Biochemist: The target is a YwqK family antitoxin from Sulfurimonas sp., possibly just one domain of it: MNKKNIISSYPSKNIQIETYQEGDTLVTKFYYDTKNAYVKELTKEKDGTKDVKHFNVDGVLSKQEFFVDGKRHGIETRYLVSKAEKTVKSTKTYHEGKLHGECITYNALGGIIKQEFFVHGKREEKES

The starting design is a 66-residue minibinder: MSELERKRRMARYIADLRKKAQAENGNPLTPEQRKELERLVKKGDLEGLYTYMAKILEEQYRKAKQ

Here is the predicted structure of the unmutated complex.
Amino acid sequence: MNKKNIISSYPSKNIQIETYQEGDTLVTKFYYDTKNAYVKELTKEKDGTKDVKHFNVDGVLSKQEFFVDGKRHGIETRYLVSKAEKTVKSTKTYHEGKLHGECITYNALGGIIKQEFFVHGKREEKES
Amino acid sequence: MSELERKRRMARYIADLRKKAQAENGNPLTPEQRKELERLVKKGDLEGLYTYMAKILEEQYRKAKQ
């Protein structure tokens, strides 16, 4: 069991930010100032890689993003938040802080309504 | 990386988290508080940093009761 460090508290005295080591992963939790103390943001950092999850006030995942050496990296996923089921709203792909790869927007049924491809920050034209 | 450099990086991370939290709560750190946090970060003084941050919170709670 790892020691938790309270970084900040709200004026209500509810914990706002806490951090602790979980193995070789540094975990940081940001809380809403609500009765149920739901997590607003969960950050896990290991070996220069950072995994950030964002949640709405009901505790439902709304966004996940990644950083490597302080720069956006990998797939950022945004969710259409509902009580029944998670649905991917959009994705963006990053490399070294710039859009690089597919960026997709979905409708509520999971169909693709927009699809773009980027190479090092520049949108590529698809051949027609 | 040296032990001191490791402590400074951790102190910087923690101080930045606290600075963000104070601003979000509408109670940004005063210039004096920022100066003291920066001093502690440069020394890599993690225990001093936690102690000072706790002092700031206690002052906030005391004033909120007035």
């Amino acid at each position: 069991m790892n020691k938790k460090n309270i970084i900040s508290s709200y004026p209500s005295k509810n914990i706002q930010i806490e951090t602790y080591q979980e193995g070789d992963t540094l975990v940081t939790k940001f809380y809403y100032d609500t009765k149920n103390a739901y997590v607003k943001e969960l950050t896990k950092e290991k070996d220069g890689t950072k995994d950030v999850k964002h949640f709405n006030v009901d505790g439902v995942l709304s966004k996940q993003e990644f950083f490597v050496d302080g720069k956006r990296h990998g797939i950022e996923t945004r969710y259409l938040v509902s009580k029944a089921e998670k649905t991917v709203k959009s994705t963006k792909t990053y490399h070294e802080g710039k859009l690089h790869g597919e960026c997709i927007t979905y409708n509520a049924l999971g169909g693709i309504i927009k699809q773009e491809f980027f190479v090092h920050g520049k949108r590529e034209e698809k051949e027609s | 990386m040296s032990e001191l450099e490791r402590k400074r990086r951790m102190a910087r991370y923690i101080a930045d988290l606290r600075k963000k939290a104070q601003a979000e709560n509408g109670n940004p750190l005063t210039p004096e508080q920022r100066k003291e946090l920066e001093r502690l970060v440069k020394k890599g003084d993690l225990e001093g940093l936690y102690t000072y941050m706790a002092k700031i919170l206690e002052e906030q709670y005391r004033k909120a009761k007035q």

How does it sit?

Structural biologist: Every structure and outcome here is computed, not measured. The binder lays its first and third helices against the target's strands and nearby loops. On the first helix, Met10 and Tyr13 rest on target Leu26, Ile14 and Arg18 on Ile7, and Leu17 on Ile17 and Phe30. On the third, Tyr50 meets target Asn5, and Tyr61 meets Lys13.

Biochemist: Take that leucine, against target Ile17 and Phe30. Does changing leucine 17 to glutamine compromise recognition?

Structural biologist: Yes, predicted recognition is severely compromised, and no reliable pose emerges. A polar amide probably suits those greasy side chains poorly.

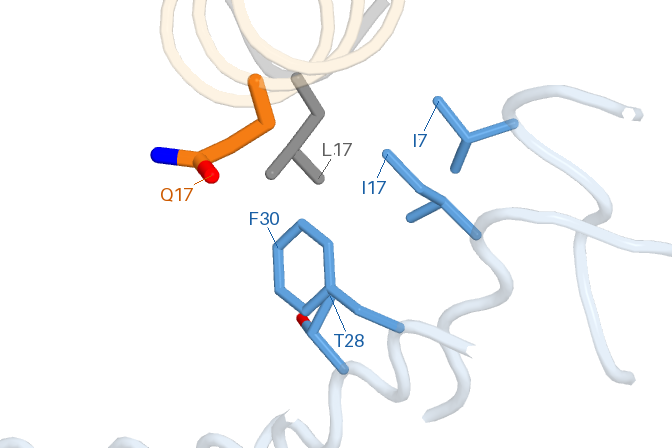
Leucine 17 to glutamine, overlaid on the earlier pose near target Ile7, Ile17, Thr28 and Phe30, with the old side chain gray, the new one orange and target residues blue. Dashes in these pictures mark polar contacts in a single prediction; some don't hold up in repeat predictions, and the text doesn't count them.

Biochemist: Lys42, on the binder's second helix, makes no lasting target contact. How does lysine 42 to alanine look for binding?

Structural biologist: Unremarkable, with predicted binding essentially unchanged. Alanine makes no steady contact either. A salt bridge from binder Glu24 to target Lys40 disappears, apparently at little cost.

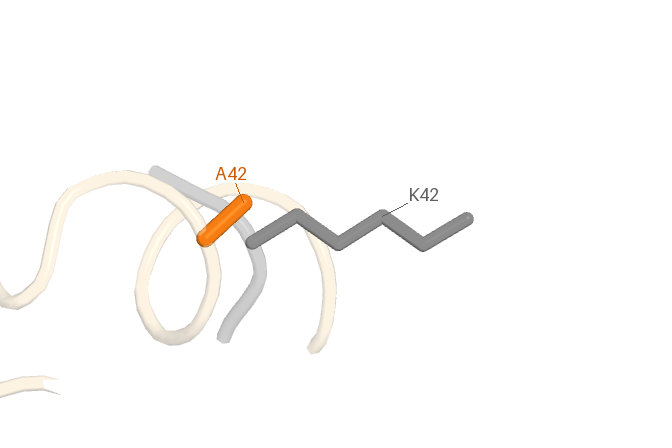
Lysine 42 to alanine, with no target residue near enough to draw.

Biochemist: Back at the contact with target Ile17 and Phe30, could leucine 17 to glutamate cost the binder some grip?

Structural biologist: Yes, the modelled grip loosens drastically, leaving no trustworthy pose. Burying a charge against hydrophobic residues is likely expensive.

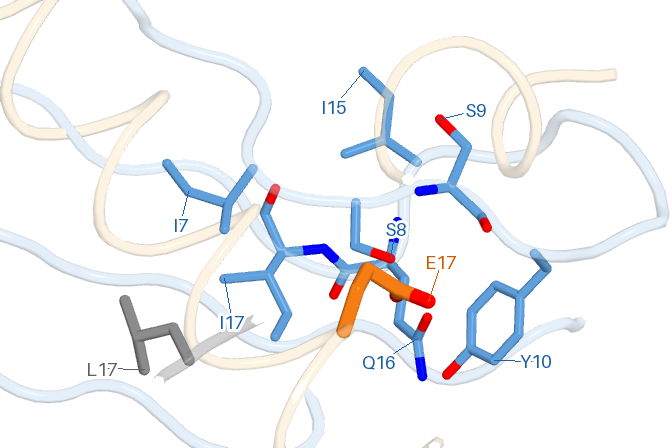
Leucine 17 to glutamate, overlaid on the earlier pose near target Ile7, Gln16 and Ile17.

Biochemist: Binder Asn25, on the first helix, touches target Pro11 and hydrogen-bonds to Gln16. Does asparagine 25 to glutamate compromise recognition?

Structural biologist: Yes, predicted recognition suffers, and the placement becomes uncertain. Glutamate is longer and cannot donate hydrogen bonds, so it may fit this polar spot badly.

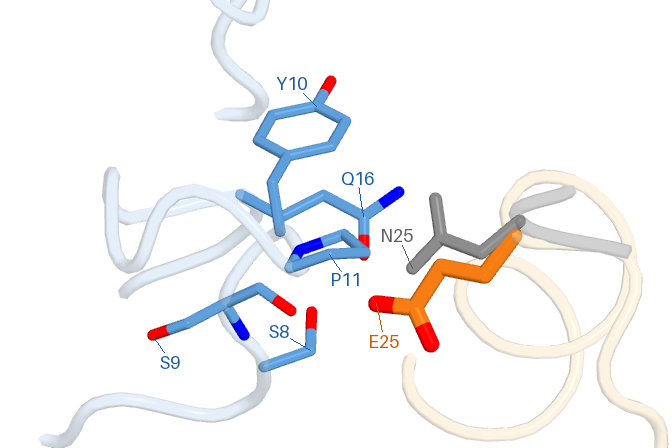
Asparagine 25 to glutamate, near target Ser9, Pro11 and Gln16.

Biochemist: How does tyrosine 50 to valine look, where the ring lies against target Asn5?

Structural biologist: Very poor; computed binding deteriorates sharply, without a dependable pose. Valine is probably too short to reach the strand, and it favors helices less.

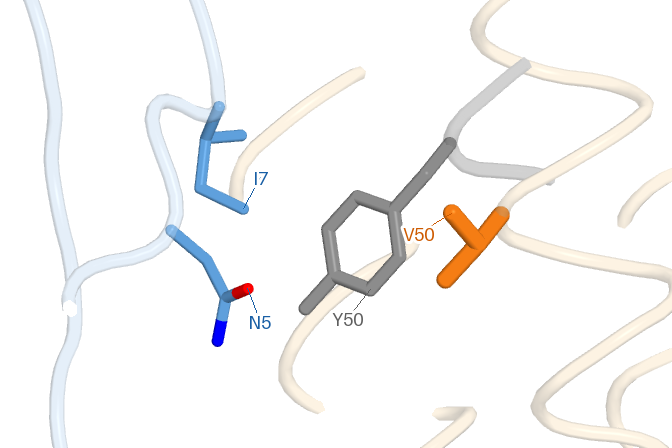
Tyrosine 50 to valine, near target Asn5 and Ile7.

Biochemist: Binder Arg18 lies against target Ile7 and hydrogen-bonds to its backbone. Could arginine 18 to methionine cost some grip?

Structural biologist: No, the predicted grip tightens greatly, making this the best design so far. Methionine only grazes Ile7, but hydrogen bonds form elsewhere: binder Gln22 to target Ser8, Asn25 to the Ser9 backbone, and Tyr50 to Thr19. Binder Lys65 no longer sits near the like charge of target Lys13, though the Glu24 salt bridge goes too. Removing a bulky, charged group may let the helices settle better.

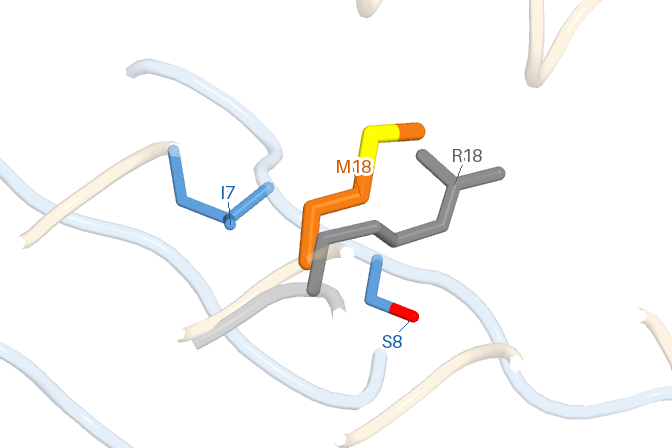
Arginine 18 to methionine, beside target Ile7 and Ser8.

Biochemist: With Met18 kept, binder Asn25 engages target Gln16, Pro11 and the Ser9 backbone. Does asparagine 25 to lysine compromise recognition?

Structural biologist: Yes, badly, in the prediction. Lysine bonds to target Ser8 and the Ser9 backbone and leans on Tyr10 and Gln16. But the Gln16 hydrogen bond goes, as do those from binder Gln22 and Tyr50, and Leu17 leaves target Phe30. The long chain seems to disturb its neighbors.

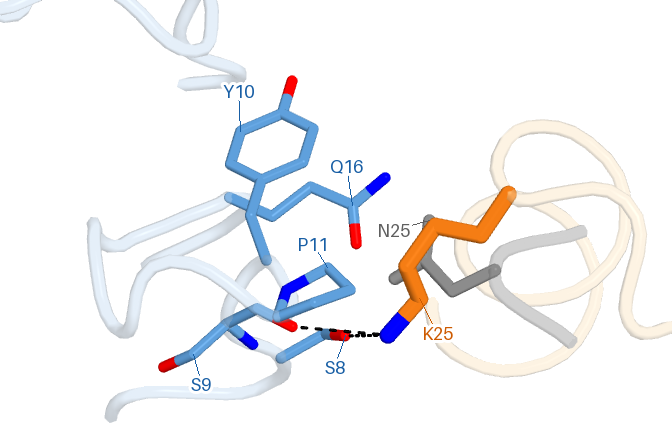
Asparagine 25 to lysine, near target Ser8, Ser9, Tyr10 and Gln16.

Biochemist: Ala21, on the binder's first helix, just brushes target Ser8, Gln16 and Ile17. How does alanine 21 to valine look?

Structural biologist: Very poor; expected binding falls steeply. Valine presses on target Ile17, while binder Ile14 loses Ile7, and Asn25 loses Ser9 and Pro11. The added bulk probably props the helix away.

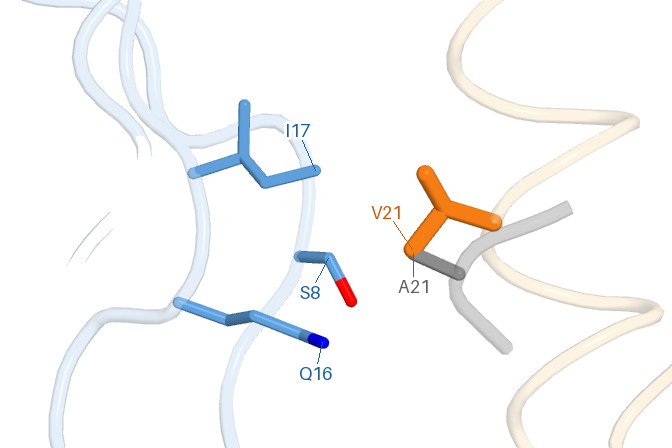
Alanine 21 to valine, facing target Ser8, Gln16 and Ile17.

Biochemist: Binder Tyr50 now touches target Asn5 and Ile7 and hydrogen-bonds to Thr19. Could tyrosine 50 to tryptophan cost some grip?

Structural biologist: No, the modelled grip stays about as before, so tyrosine remains. The pose shifts, with tryptophan covering target Lys4 through Ile7 plus Thr19 and bonding to the Lys4 backbone. Binder Glu47 also pairs with Lys4. Either large ring seems adequate, despite tryptophan's wider reach.

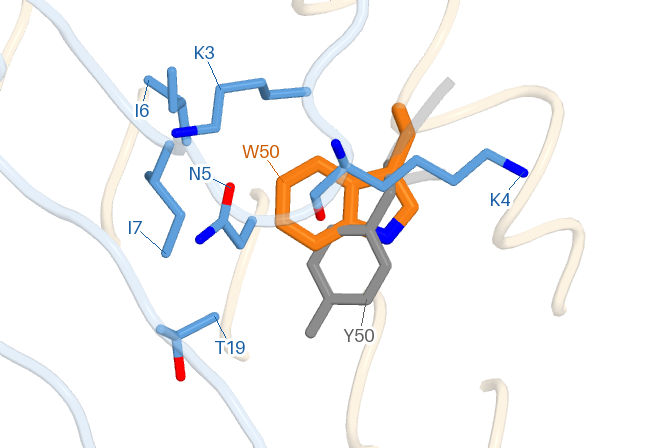
Tyrosine 50 to tryptophan, near target Lys4, Asn5, Ile6, Ile7 and Thr19.

Biochemist: Does asparagine 25 to threonine compromise recognition, at the contact with target Ser9, Pro11 and Gln16?

Structural biologist: Yes, predicted recognition drops heavily. Threonine only skims Gln16 and makes neither hydrogen bond. The site apparently needs asparagine's particular reach and amide group.

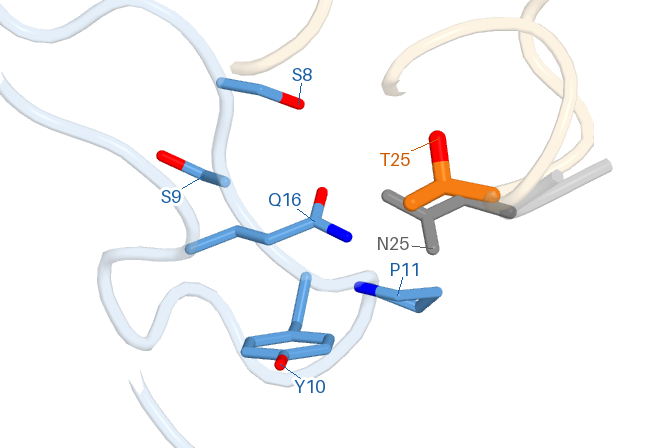
Asparagine 25 to threonine, near target Ser9, Pro11 and Gln16.

Biochemist: Binder Met18 has only a glancing contact with target Ile7. How does methionine 18 to leucine look?

Structural biologist: Unremarkable, with computed binding about level, so methionine stays. Leucine nestles against target Ile7 and Ser8, while binder Tyr50 loses Ile7 and Thr19. Either uncharged, hydrophobic residue seems to serve.

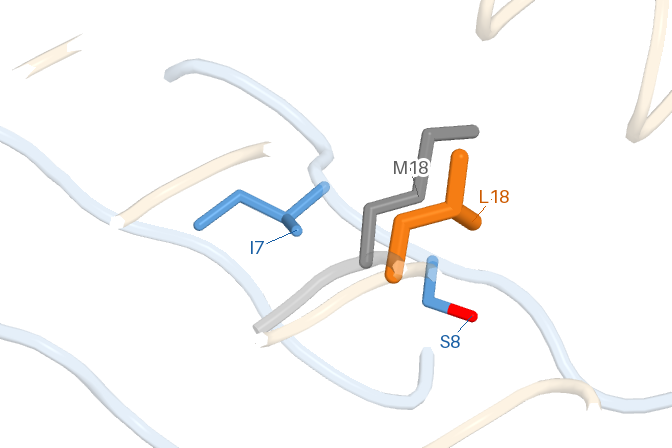
Methionine 18 to leucine, beside target Ile7 and Ser8.

Biochemist: Could alanine 21 to isoleucine cost some grip, where the methyl group sits near target Ser8, Gln16 and Ile17?

Structural biologist: Yes, the predicted grip loosens greatly, and no convincing pose remains. As with valine, there is probably too little room.

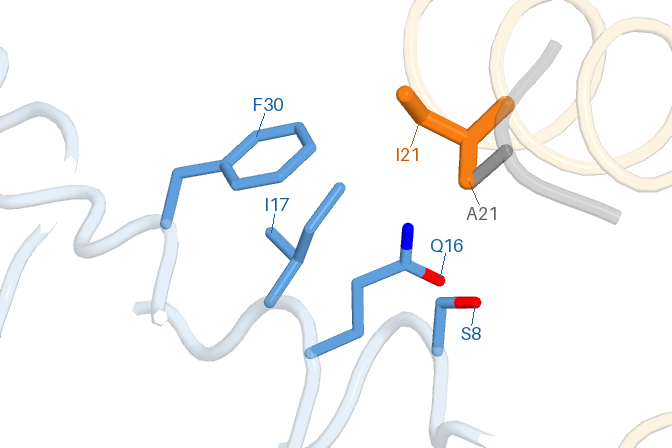
Alanine 21 to isoleucine, facing target Ser8, Gln16, Ile17 and Phe30.

Biochemist: Leu57, on the binder's third helix, rests on target Ile6 and Ser8. Does leucine 57 to methionine compromise recognition?

Structural biologist: No, predicted recognition improves, and this becomes the best design so far. Methionine lies along target Ile7, Ser8 and Ser9, perhaps because an unbranched chain follows the strand more easily. Binder Leu17 gains Ile7, Gln22 bonds to the Ser9 backbone, and Glu58 forms a salt bridge with Lys13, although Tyr50 gives up Ile7 and Thr19.

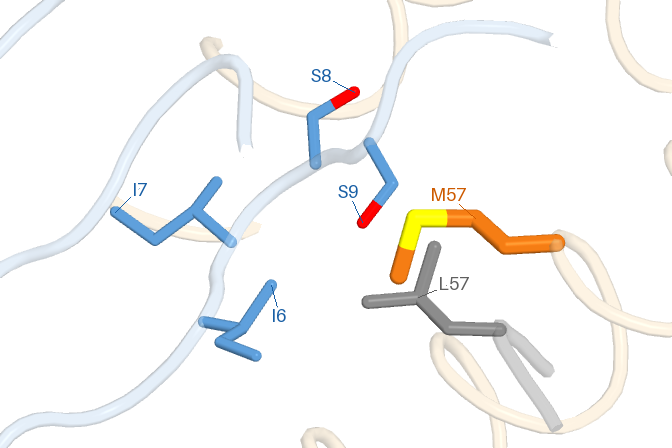
Leucine 57 to methionine, along target Ile6, Ile7, Ser8 and Ser9.

Biochemist: Carrying Met18 and Met57 forward, how does methionine 10 to glutamine look, at the contact with target Leu26?

Structural biologist: Unremarkable; expected binding hardly moves, and methionine is kept. Glutamine still touches Leu26 and hydrogen-bonds to target Gln21, Glu45 and the Asp24 backbone. Binder Arg6 and Arg9 gain salt bridges, but Tyr13 loses its bond to target Thr28, and Gln22 its bond to Ser9. The gains and losses may cancel.

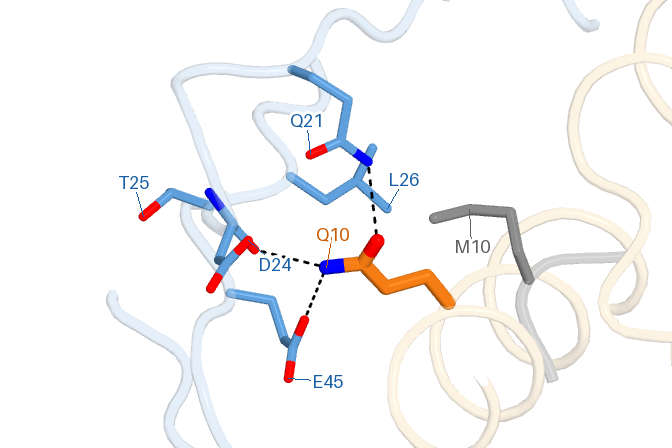
Methionine 10 to glutamine, near target Gln21, Asp24, Leu26 and Glu45.

Biochemist: Binder Met18 now sits against target Ile7. Could methionine 18 back to arginine cost some grip?

Structural biologist: Yes, the modelled grip loosens a great deal. Arginine regains its bond to the Ile7 backbone, but binder Gln22 lets go of target Ser8 and Ser9, and Leu17 leaves Ile7. Arginine's own bond seems to come at its neighbors' expense.

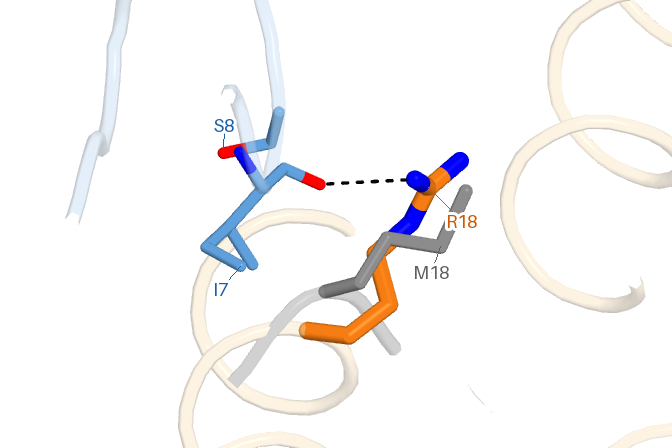
Methionine 18 to arginine, beside target Ile7 and Ser8.

Biochemist: Binder Leu17 now contacts target Ile7 and Phe30. Does leucine 17 to tyrosine compromise recognition?

Structural biologist: Yes, predicted recognition weakens. Tyrosine makes only faint contact with target Ile7 and Ile17, and a new bond from binder Gln60 to the target's Tyr10 backbone does not compensate. The ring probably fits this patch less snugly.

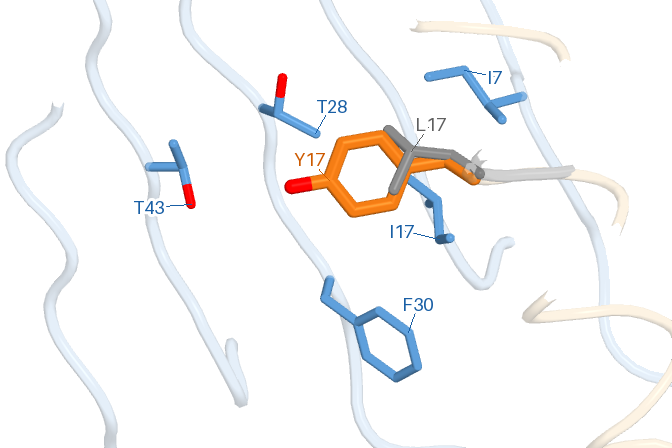
Leucine 17 to tyrosine, near target Ile7, Ile17 and Phe30.

Biochemist: How does alanine 21 to leucine look, given alanine's light contact with target Ser8, Gln16 and Ile17?

Structural biologist: Very poor; computed binding deteriorates sharply, with no credible pose. Leucine is comfortable in helices, which points to size as the likely problem.

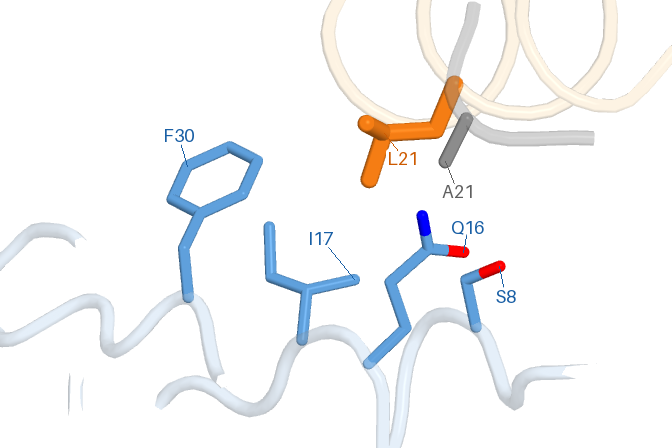
Alanine 21 to leucine, facing target Ser8, Gln16, Ile17 and Phe30.

Biochemist: Which design is best overall?

Structural biologist: The one combining arginine 18 to methionine with leucine 57 to methionine. It has a confidently modelled interface and is predicted to bind far better than the start: MSELERKRRMARYIADLMKKAQAENGNPLTPEQRKELERLVKKGDLEGLYTYMAKIMEEQYRKAKQ

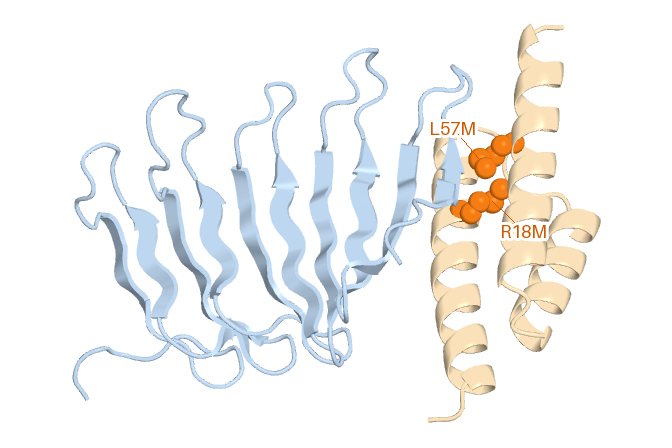
The final complex, with the target pale blue, the binder pale orange and the changed side chains, Met18 and Met57, as orange spheres.

Biochemist: What does this target want from a binder?

Structural biologist: The predictions favor hydrophobic cover around target Ile7 and Phe30: leucine at binder position 17, methionine or leucine at 18, and methionine at 57. They favor tiny alanine at 21, a large aromatic at 50, and asparagine at 25, which joins Gln22 in hydrogen-bonding around target Ser8, Ser9 and Gln16. Position 10 tolerates glutamine, and 42 tolerates alanine. Binder Tyr13, Ile14 and Tyr61 also make contact but are untested.

The predictions argue against polar residues or tyrosine at 17, arginine at 18, added bulk at 21, valine at 50, and glutamate, lysine or threonine at 25. A side chain's new contacts seem to help only when the surrounding interface holds together.